# Side-chain substitutions in a minibinder against L-rhamnose mutarotase

The target was L-rhamnose mutarotase from Oceaniferula marina, an enzyme that interconverts the anomers of L-rhamnose.

Target sequence, possibly a single domain: MHDKEGNPLPLVSRHMAATILKPEKEMDYRLLHQNMWQGVSETIGACKIPVFDLFLTEIDGQLIEIYYFDYVGSDLDASFKKMAADPITRRWWKLTDPCQSPLPGAPEGNNWRDCNPM

Starting binder, 94 residues: GEVEYTPEQEMKFIRVVVKVVENDPEFKGMSKEEVFKVLSAILNAVRSNPPLKFGDPDNPPSTKVVIKYLIKVAKHLEDKAVRKMFLKALKKAL

Backbone model:
Amino acid sequence: MHDKEGNPLPLVSRHMAATILKPEKEMDYRLLHQNMWQGVSETIGACKIPVFDLFLTEIDGQLIEIYYFDYVGSDLDASFKKMAADPITRRWWKLTDPCQSPLPGAPEGNNWRDCNPM
Amino acid sequence: GEVEYTPEQEMKFIRVVVKVVENDPEFKGMSKEEVFKVLSAILNAVRSNPPLKFGDPDNPPSTKVVIKYLIKVAKHLEDKAVRKMFLKALKKAL
């Protein structure tokens, strides 16, 4: 991801969060992400997120999904609002949100609990 | 060419293939990772074959119609053992 002169945009911040993946939805969820829609990927890039990765682990019998992303923008809240306004992304979230349960400590209305940087 | 489906259409394929595998003893001895690879193969084949037409949202294809379509798609799977297992499971679910 580059500025108008062709220089790479500098890393501004890194973000990580976790949620619970419902075990009965694990296969559905993984199959969806085998071929994540190009429009979703393009919207992530347009929101100044050049790296976005998902991880799955098991802790104490619970499936824990973790995302990580690099941010190179100037206003993360505005970037999230832009992402949430995208019709293709909203349709994608209609499939993925029901696969998740909020982790204890997640903000109200959000499945994802932030991971603090060390 | 690769066929594009709407999210709801793609989810219909996923739900059908997952349920067929979950309900079939042929897959019971397989690890979760082996099952994932097998399911991925059929879904990739769906994208590479002539499309199933969904029509309007108020009258989508039934699960039976989707299974009949998946039988046609599964015949084109390159892995002979996977092809045999899926065809057997799909025909039983029909």

The site was mostly helical, comprising target residues Glu26 to Gln38, with Asn35 and Trp37 in a loop, together with Arg91, Trp92 and Leu95. The binder faced it with its first two helices.

All structures and outcomes here came from computational prediction, and none was measured in an assay. Each trial modified the best design so far, called the reference, and was compared with it.

## Pro7Met/Met11Lys

In binder helix 1, Pro7 rested against the target's Trp37 and Leu95, and Met11 against Leu32 and Leu95. With both replaced, the modelled interface deteriorated. Met7 met Lys94 and Leu95 but missed Trp37, while Lys11 kept only Leu95. Lost hydrophobic contact was a likely cause, though neither substitution could be blamed individually.

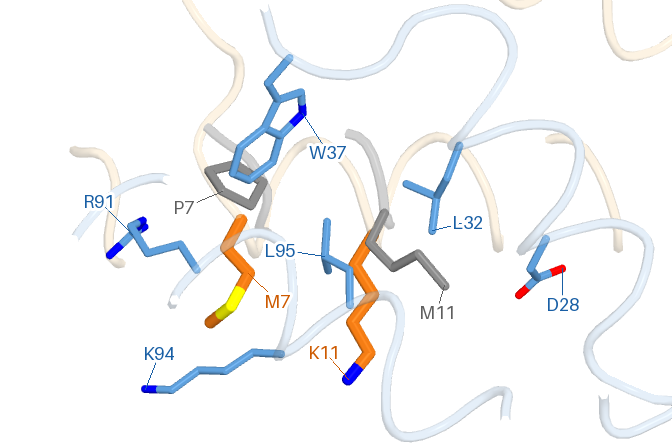
Pro7Met/Met11Lys near target Leu32, Trp37, Lys94 and Leu95, with old side chains in gray, new ones in orange and target residues in blue. These views use one predicted model apiece and draw its polar contacts as dashes; a bond that most other predictions lack is treated as absent in the text.

## Glu8Tyr

Glu8, in helix 1, formed a salt bridge with the target's Arg91. Tyrosine left the modelled interface about level, so the reference stayed. The ring lay against target Trp37 and Arg91, and this packing may have offset the loss of both that salt bridge and another between binder Arg15 and target Asp28.

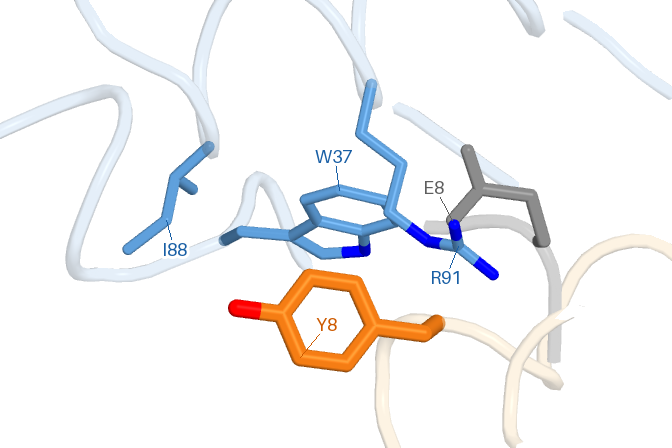
Glu8Tyr with target Trp37, Ile88 and Arg91, the old binder superimposed on the new pose.

## Arg47Ser

Arg47, in helix 2, lay against the target's Asn35. Shortening it made the modelled interface deteriorate. The binder adopted a different pose, in which Ser47 only grazed target Arg91. A long side chain reaching Asn35 may have helped hold the original orientation.

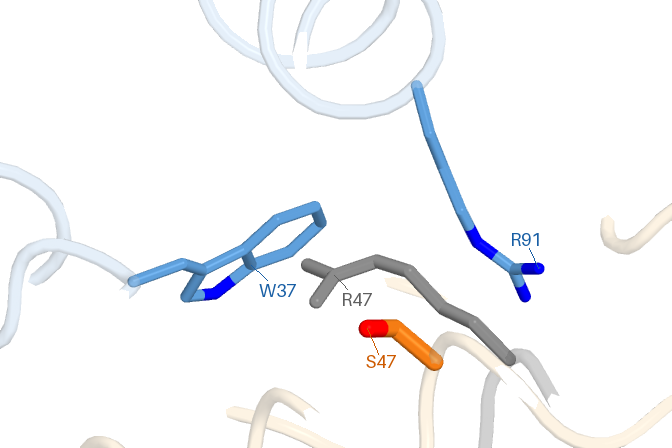
Arg47Ser with target Trp37 and Arg91, the old binder overlaid on the new pose.

## Glu8Lys/Arg47Glu

This trial reversed the charges of Glu8, paired with target Arg91, and Arg47, beside target Asn35. The modelled interface deteriorated. Lys8 found no stable partner and Glu47 scarcely reached Asn35, while target Trp37 exchanged binder Pro7 for Glu10. Either substitution could have been responsible, since each gave up a contact.

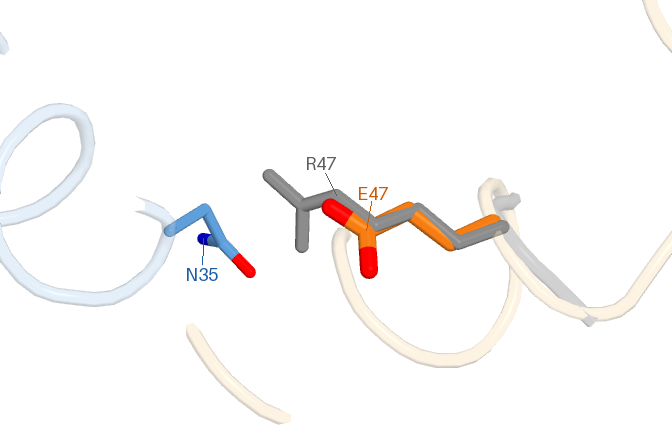
Arg47Glu beside target Asn35.

## Glu10Gln

Glu10, in helix 1, only brushed the target's Leu32. Swapping its carboxylate for an amide improved the modelled interface, and this design became the reference. Gln10 lightly touched target Leu32 and Asn35, and binder Arg47 gained a hydrogen bond to Asn35. A neutral group was plausibly easier to accommodate beside leucine, since burying a charge means stripping away tightly held water.

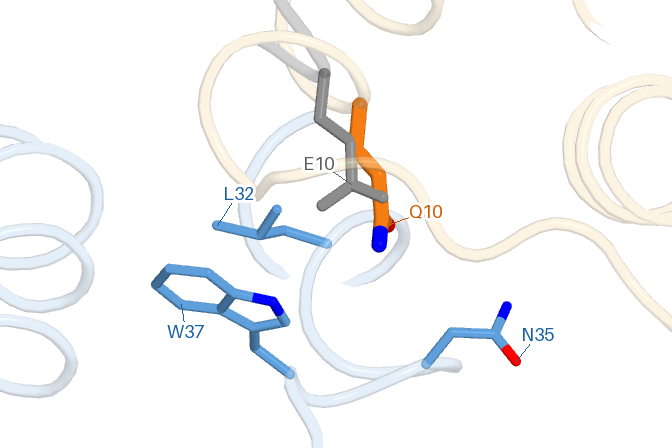
Glu10Gln near target Leu32, Asn35 and Trp37.

## Ser40Ala

Ser40, in helix 2, made glancing contact with the target's Leu31 and Gln34. The modelled interface was essentially unchanged by alanine, which was not kept. Ala40 touched the same residues just as lightly, suggesting that the hydroxyl contributed little.

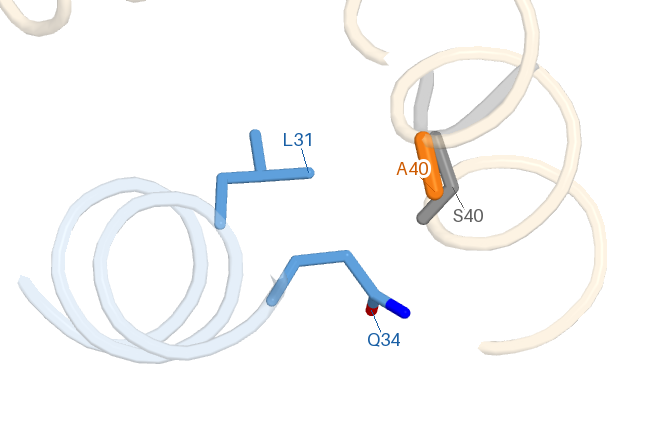
Ser40Ala beside target Leu31 and Gln34.

## Val3Lys

Val3, in the binder's N-terminal loop, had no persistent contact with the target. Lysine made no appreciable difference to the modelled interface and was not adopted. It too lacked a partner, as expected for a position outside the site.

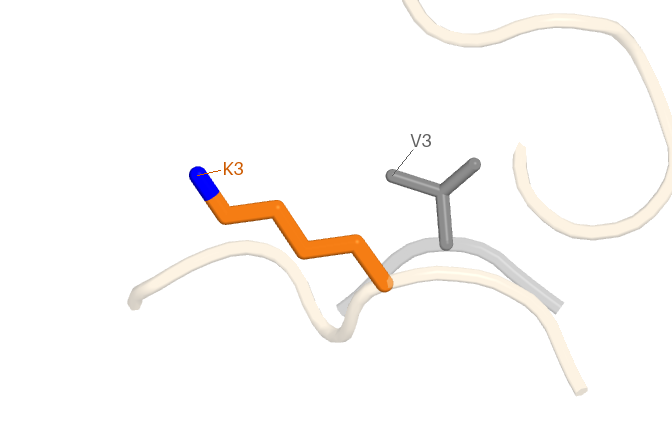
Val3Lys, with no target residue near enough to draw.

## Leu39Met

Leu39, in helix 2, packed against the target's Met27 and Leu31. With methionine the modelled interface held steady, and the reference remained. Met39 kept both contacts, and binder Lys32 additionally reached Met27. This patch apparently accepted either hydrophobic side chain, branched or unbranched.

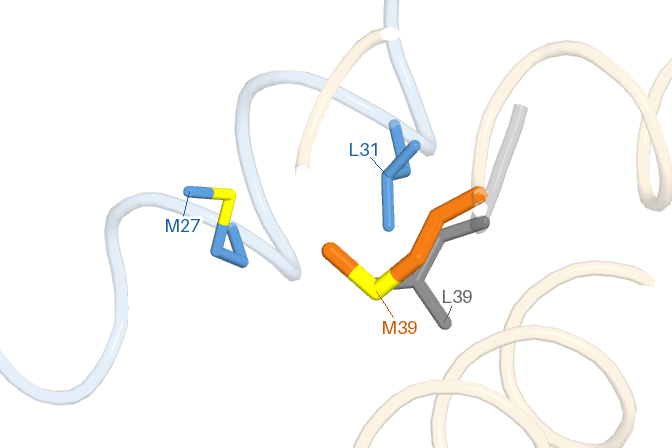
Leu39Met against target Met27 and Leu31.

## Arg47Lys

In the reference, Arg47 both packed against and hydrogen-bonded to the target's Asn35. Lysine gave a comparable modelled interface and was not retained. It preserved both interactions, so a long chain ending in a positively charged hydrogen-bond donor seemed sufficient.

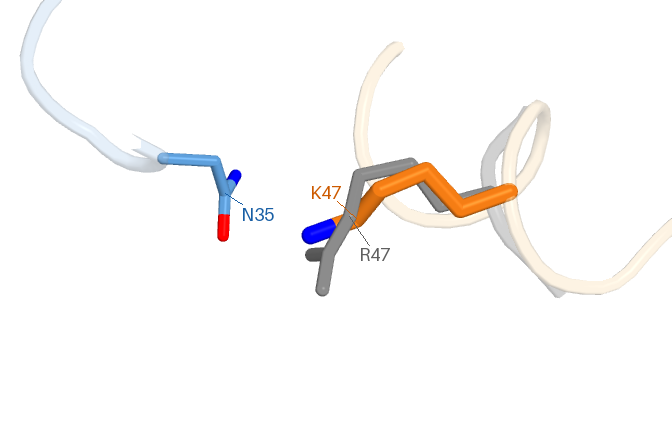
Arg47Lys beside target Asn35.

## Glu8Arg

Arginine replaced Glu8, the salt-bridge partner of target Arg91. The modelled interface deteriorated sharply. Arg8 placed a positive charge close to Arg91, binder Glu4 and Thr6 lost target Trp37, and binder Pro7 lost Trp92. Because tyrosine had been tolerated here, charge repulsion was a likelier explanation than the missing salt bridge alone.

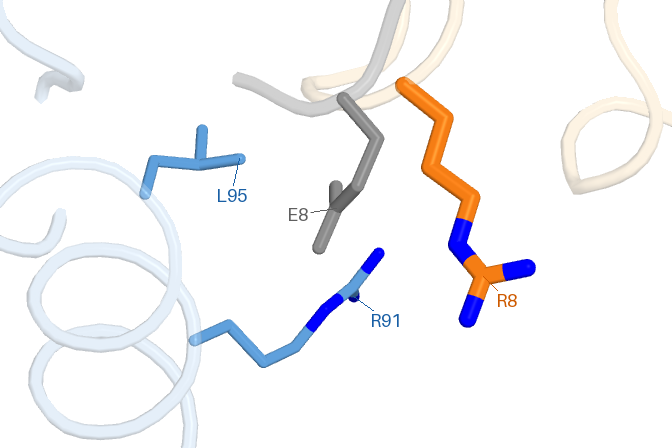
Glu8Arg near target Arg91 and Leu95.

## Ser40Leu/Arg47Tyr

Ser40 skimmed the target's Leu31 and Gln34, while Arg47 hydrogen-bonded to Asn35. Together, the replacements made the modelled interface deteriorate. Leu40 packed more fully against its target neighbours, but Tyr47 touched Asn35 without a hydrogen bond. Binder Glu4 lost target Trp37, Pro7 lost Leu95, and Arg15 approached the similarly charged Lys25. These costs may have outweighed the added packing.

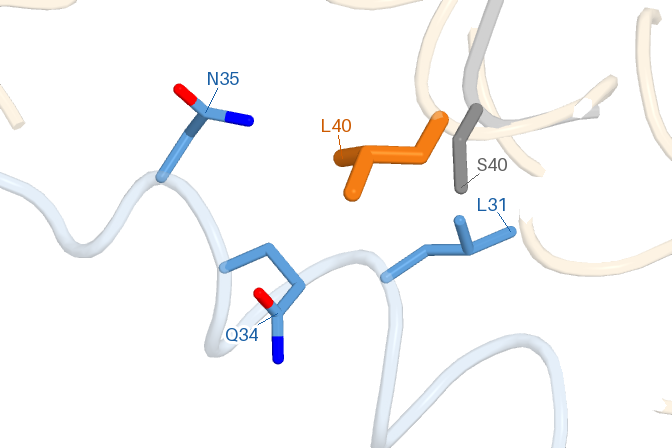
Ser40Leu near target Leu31, Gln34 and Asn35.

## Leu39Gln/Leu43Tyr

Both helix 2 leucines contacted the target's Leu31, and Leu39 also covered Met27. A large deterioration of the modelled interface followed their replacement. Gln39 and Tyr43 kept Leu31, but Gln39 lost Met27, which binder Val18 and Lys32 now touched. Binder packing on target Glu26, Asp28 and Trp37 was also reduced. A polar group on the hydrophobic patch, a bulky ring beside it, or both may have disturbed the fit.

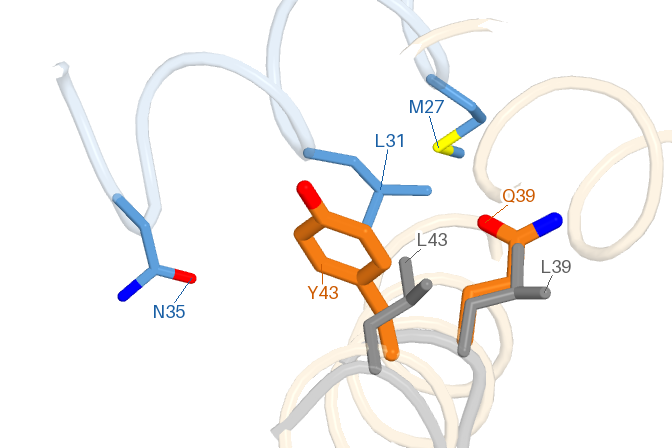
Leu39Gln/Leu43Tyr with target Met27, Leu31 and Asn35.

## Glu4Leu/Phe36Tyr

Glu4, in the N-terminal loop, touched the target's Trp37, and Phe36, in helix 2, sat among Met27, Arg30, Leu31 and Gln34. The modelled interface deteriorated greatly. Leu4 had no lasting contact, while Tyr36 hydrogen-bonded to Gln34 and kept its other neighbours. Binder Gln10 gained a hydrogen bond to Trp37, but Thr6, Pro7 and Lys32 lost packing on target Trp37, Trp92 and Glu26, respectively. The new bonds apparently did not compensate for the lost packing.

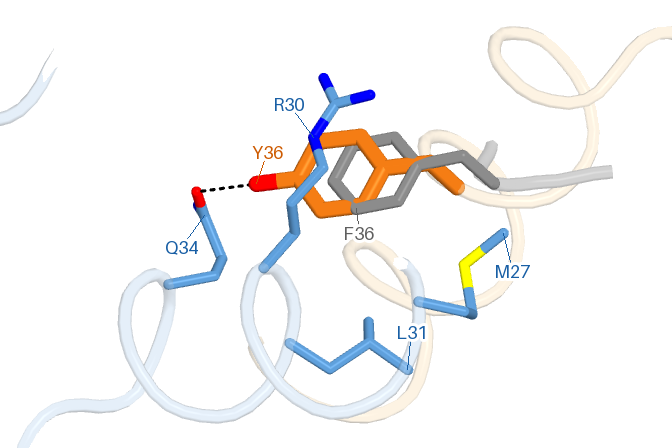
Phe36Tyr among target Met27, Arg30, Leu31 and Gln34.

## Met11Ile/Leu43Phe

In the reference, Met11 lay against the target's Asp28 and Leu32, and Leu43 against Leu31. Although both positions stayed hydrophobic, the modelled interface deteriorated markedly. Ile11 met Leu95 instead of its former partners, and Phe43 remained on Leu31. Binder Glu4 and Thr6 lost target Trp37, and Pro7 lost Trp92. Side-chain shape probably mattered, at one position or both.

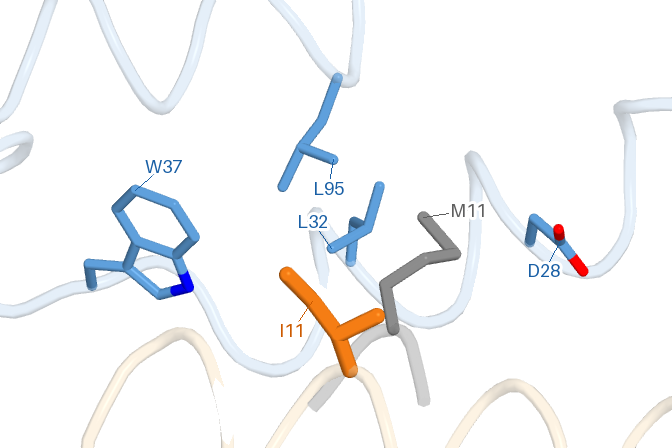
Met11Ile near target Asp28, Leu32, Trp37 and Leu95.

## Leu39Met/Leu43Gln

Leu39 covered the target's Met27 and Leu31, and Leu43 also rested on Leu31. This pair of substitutions improved the modelled interface and joined Gln10 in the new reference. Met39 preserved the packing, while Gln43 lay against Leu31 and hydrogen-bonded to both its backbone and Asn35. Binder Gln10 gained a hydrogen bond to the target's Leu32 backbone, although binder Asn44 lost its bond to Asn35.

Since Leu39Met alone had been neutral, Gln43 probably supplied the gain. Its methylene groups could continue the hydrophobic contact while its amide satisfied neighbouring polar groups.

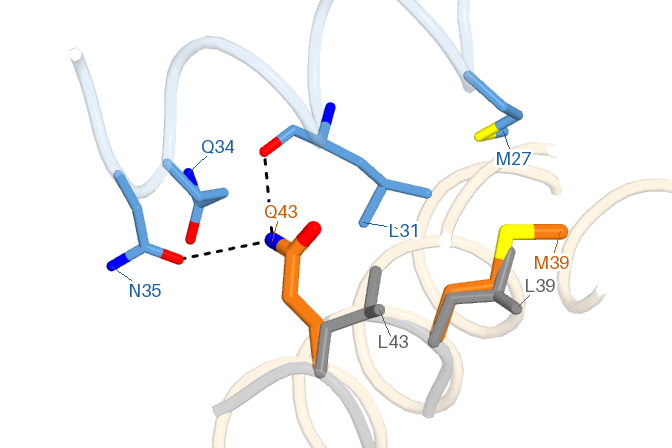
Leu39Met/Leu43Gln with target Met27, Leu31, Gln34 and Asn35.

## Met11Leu/Arg47Tyr

Met11 still contacted the target's Asp28 and Leu32, and Arg47 lay against Asn35. Here the modelled interface deteriorated severely. Tyr47 kept Asn35, but Leu11 touched only Leu95. Binder Pro7 lost target Trp92, and Gln10 traded its bond to the Leu32 backbone for one to Trp37. Lysine, isoleucine and leucine at position 11 had each missed Leu32, hinting that methionine's flexible, nonpolar chain suited it, though none was tested alone.

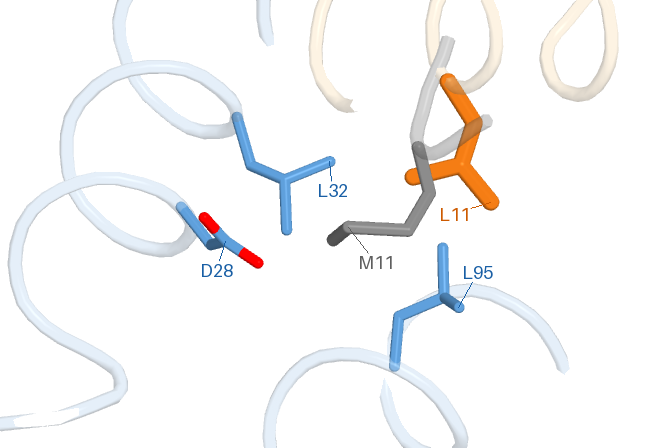
Met11Leu near target Asp28, Leu32 and Leu95.

## Glu33Arg/Phe36Leu

In helix 2, Glu33 formed a salt bridge with the target's Arg30, and Phe36 contacted Met27, Arg30, Leu31 and Gln34. The result was a steep deterioration of the modelled interface. Leu36 kept the same neighbours, but Arg33 had no steady partner. Helix 1 contacts also rearranged, breaking the bridge from Glu8 to target Arg91 and the bond from Gln10 to the Leu32 backbone. The lost charge pairs and the smaller side chain at 36 were both plausible causes.

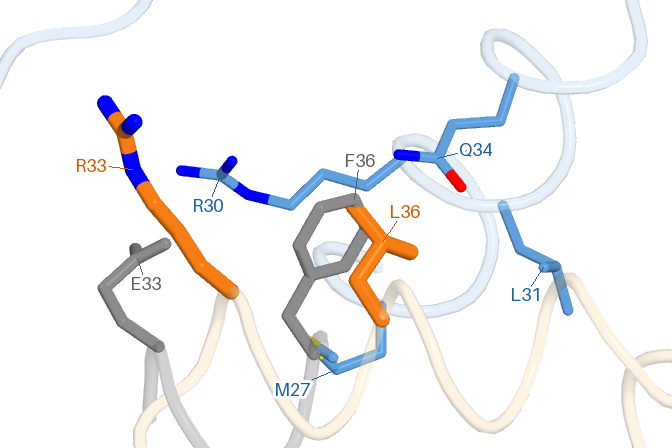
Glu33Arg/Phe36Leu with target Met27, Arg30, Leu31 and Gln34.

## Gln10Val/Arg15Trp

Gln10 packed against the target's Leu32 and hydrogen-bonded to its backbone, while Arg15, also in helix 1, just brushed Asp28. The modelled interface deteriorated substantially. Val10 met Leu95 instead, Trp15 found no stable contact, and binder Pro7 lost target Trp37 and Trp92. Valine's inability to form a side-chain hydrogen bond may have contributed, but its effect could not be separated from tryptophan's.

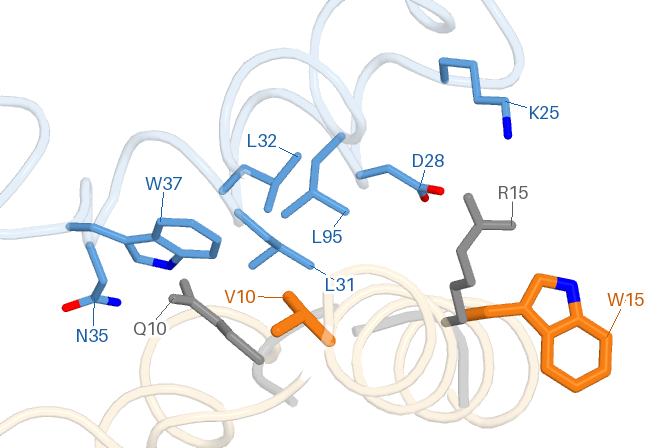
Gln10Val/Arg15Trp with target Asp28, Leu32, Trp37 and Leu95 among the surrounding residues.

## The final design and what the target favored

The best design carried Glu10Gln/Leu39Met/Leu43Gln. Its interface was confidently predicted and greatly improved over that of the starting binder.

Final sequence: GEVEYTPEQQMKFIRVVVKVVENDPEFKGMSKEEVFKVMSAIQNAVRSNPPLKFGDPDNPPSTKVVIKYLIKVAKHLEDKAVRKMFLKALKKAL

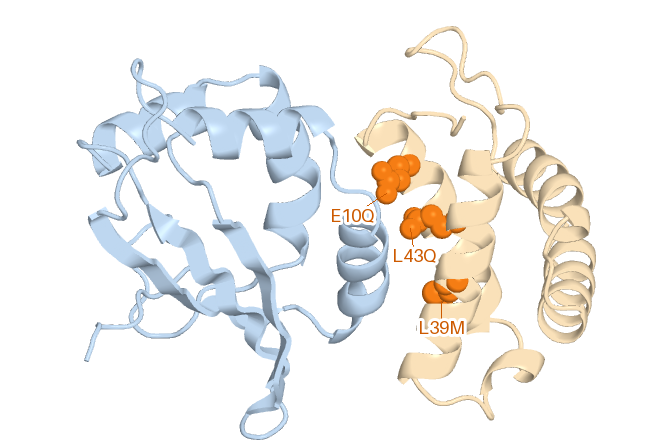
The final complex, with the target in pale blue, the binder in pale orange and the side chains that differ from the start as orange spheres.

The predictions favored a hydrophobic core of well-matched shape. In helix 1, binder Pro7 packed against target Trp37, Trp92 and Leu95, Met11 against Asp28 and Leu32, and the unvaried Ile14 against Asp28, Leu31 and Leu32. In helix 2, Phe36 and either leucine or methionine at 39 covered target Met27 and Leu31.

Beside this core, they favored glutamine at binder positions 10 and 43, where neutral amides reached the target's backbone and, from 43, Asn35. Position 47 suited arginine or lysine, long enough to reach Asn35. Binder Glu8, Lys32 and Glu33 complemented target Arg91, Glu26 and Arg30, although tyrosine could stand in at 8. Lysine at 3 and alanine at 40 made little difference.

The clearest things to avoid, according to the predictions, were a positive charge at binder position 8 and a short side chain at 47. Replacing Pro7, Met11, Glu33 or Phe36, making 39 polar, or placing an aromatic ring at 43 or 47 also appeared unfavorable, though that evidence came only from combined substitutions.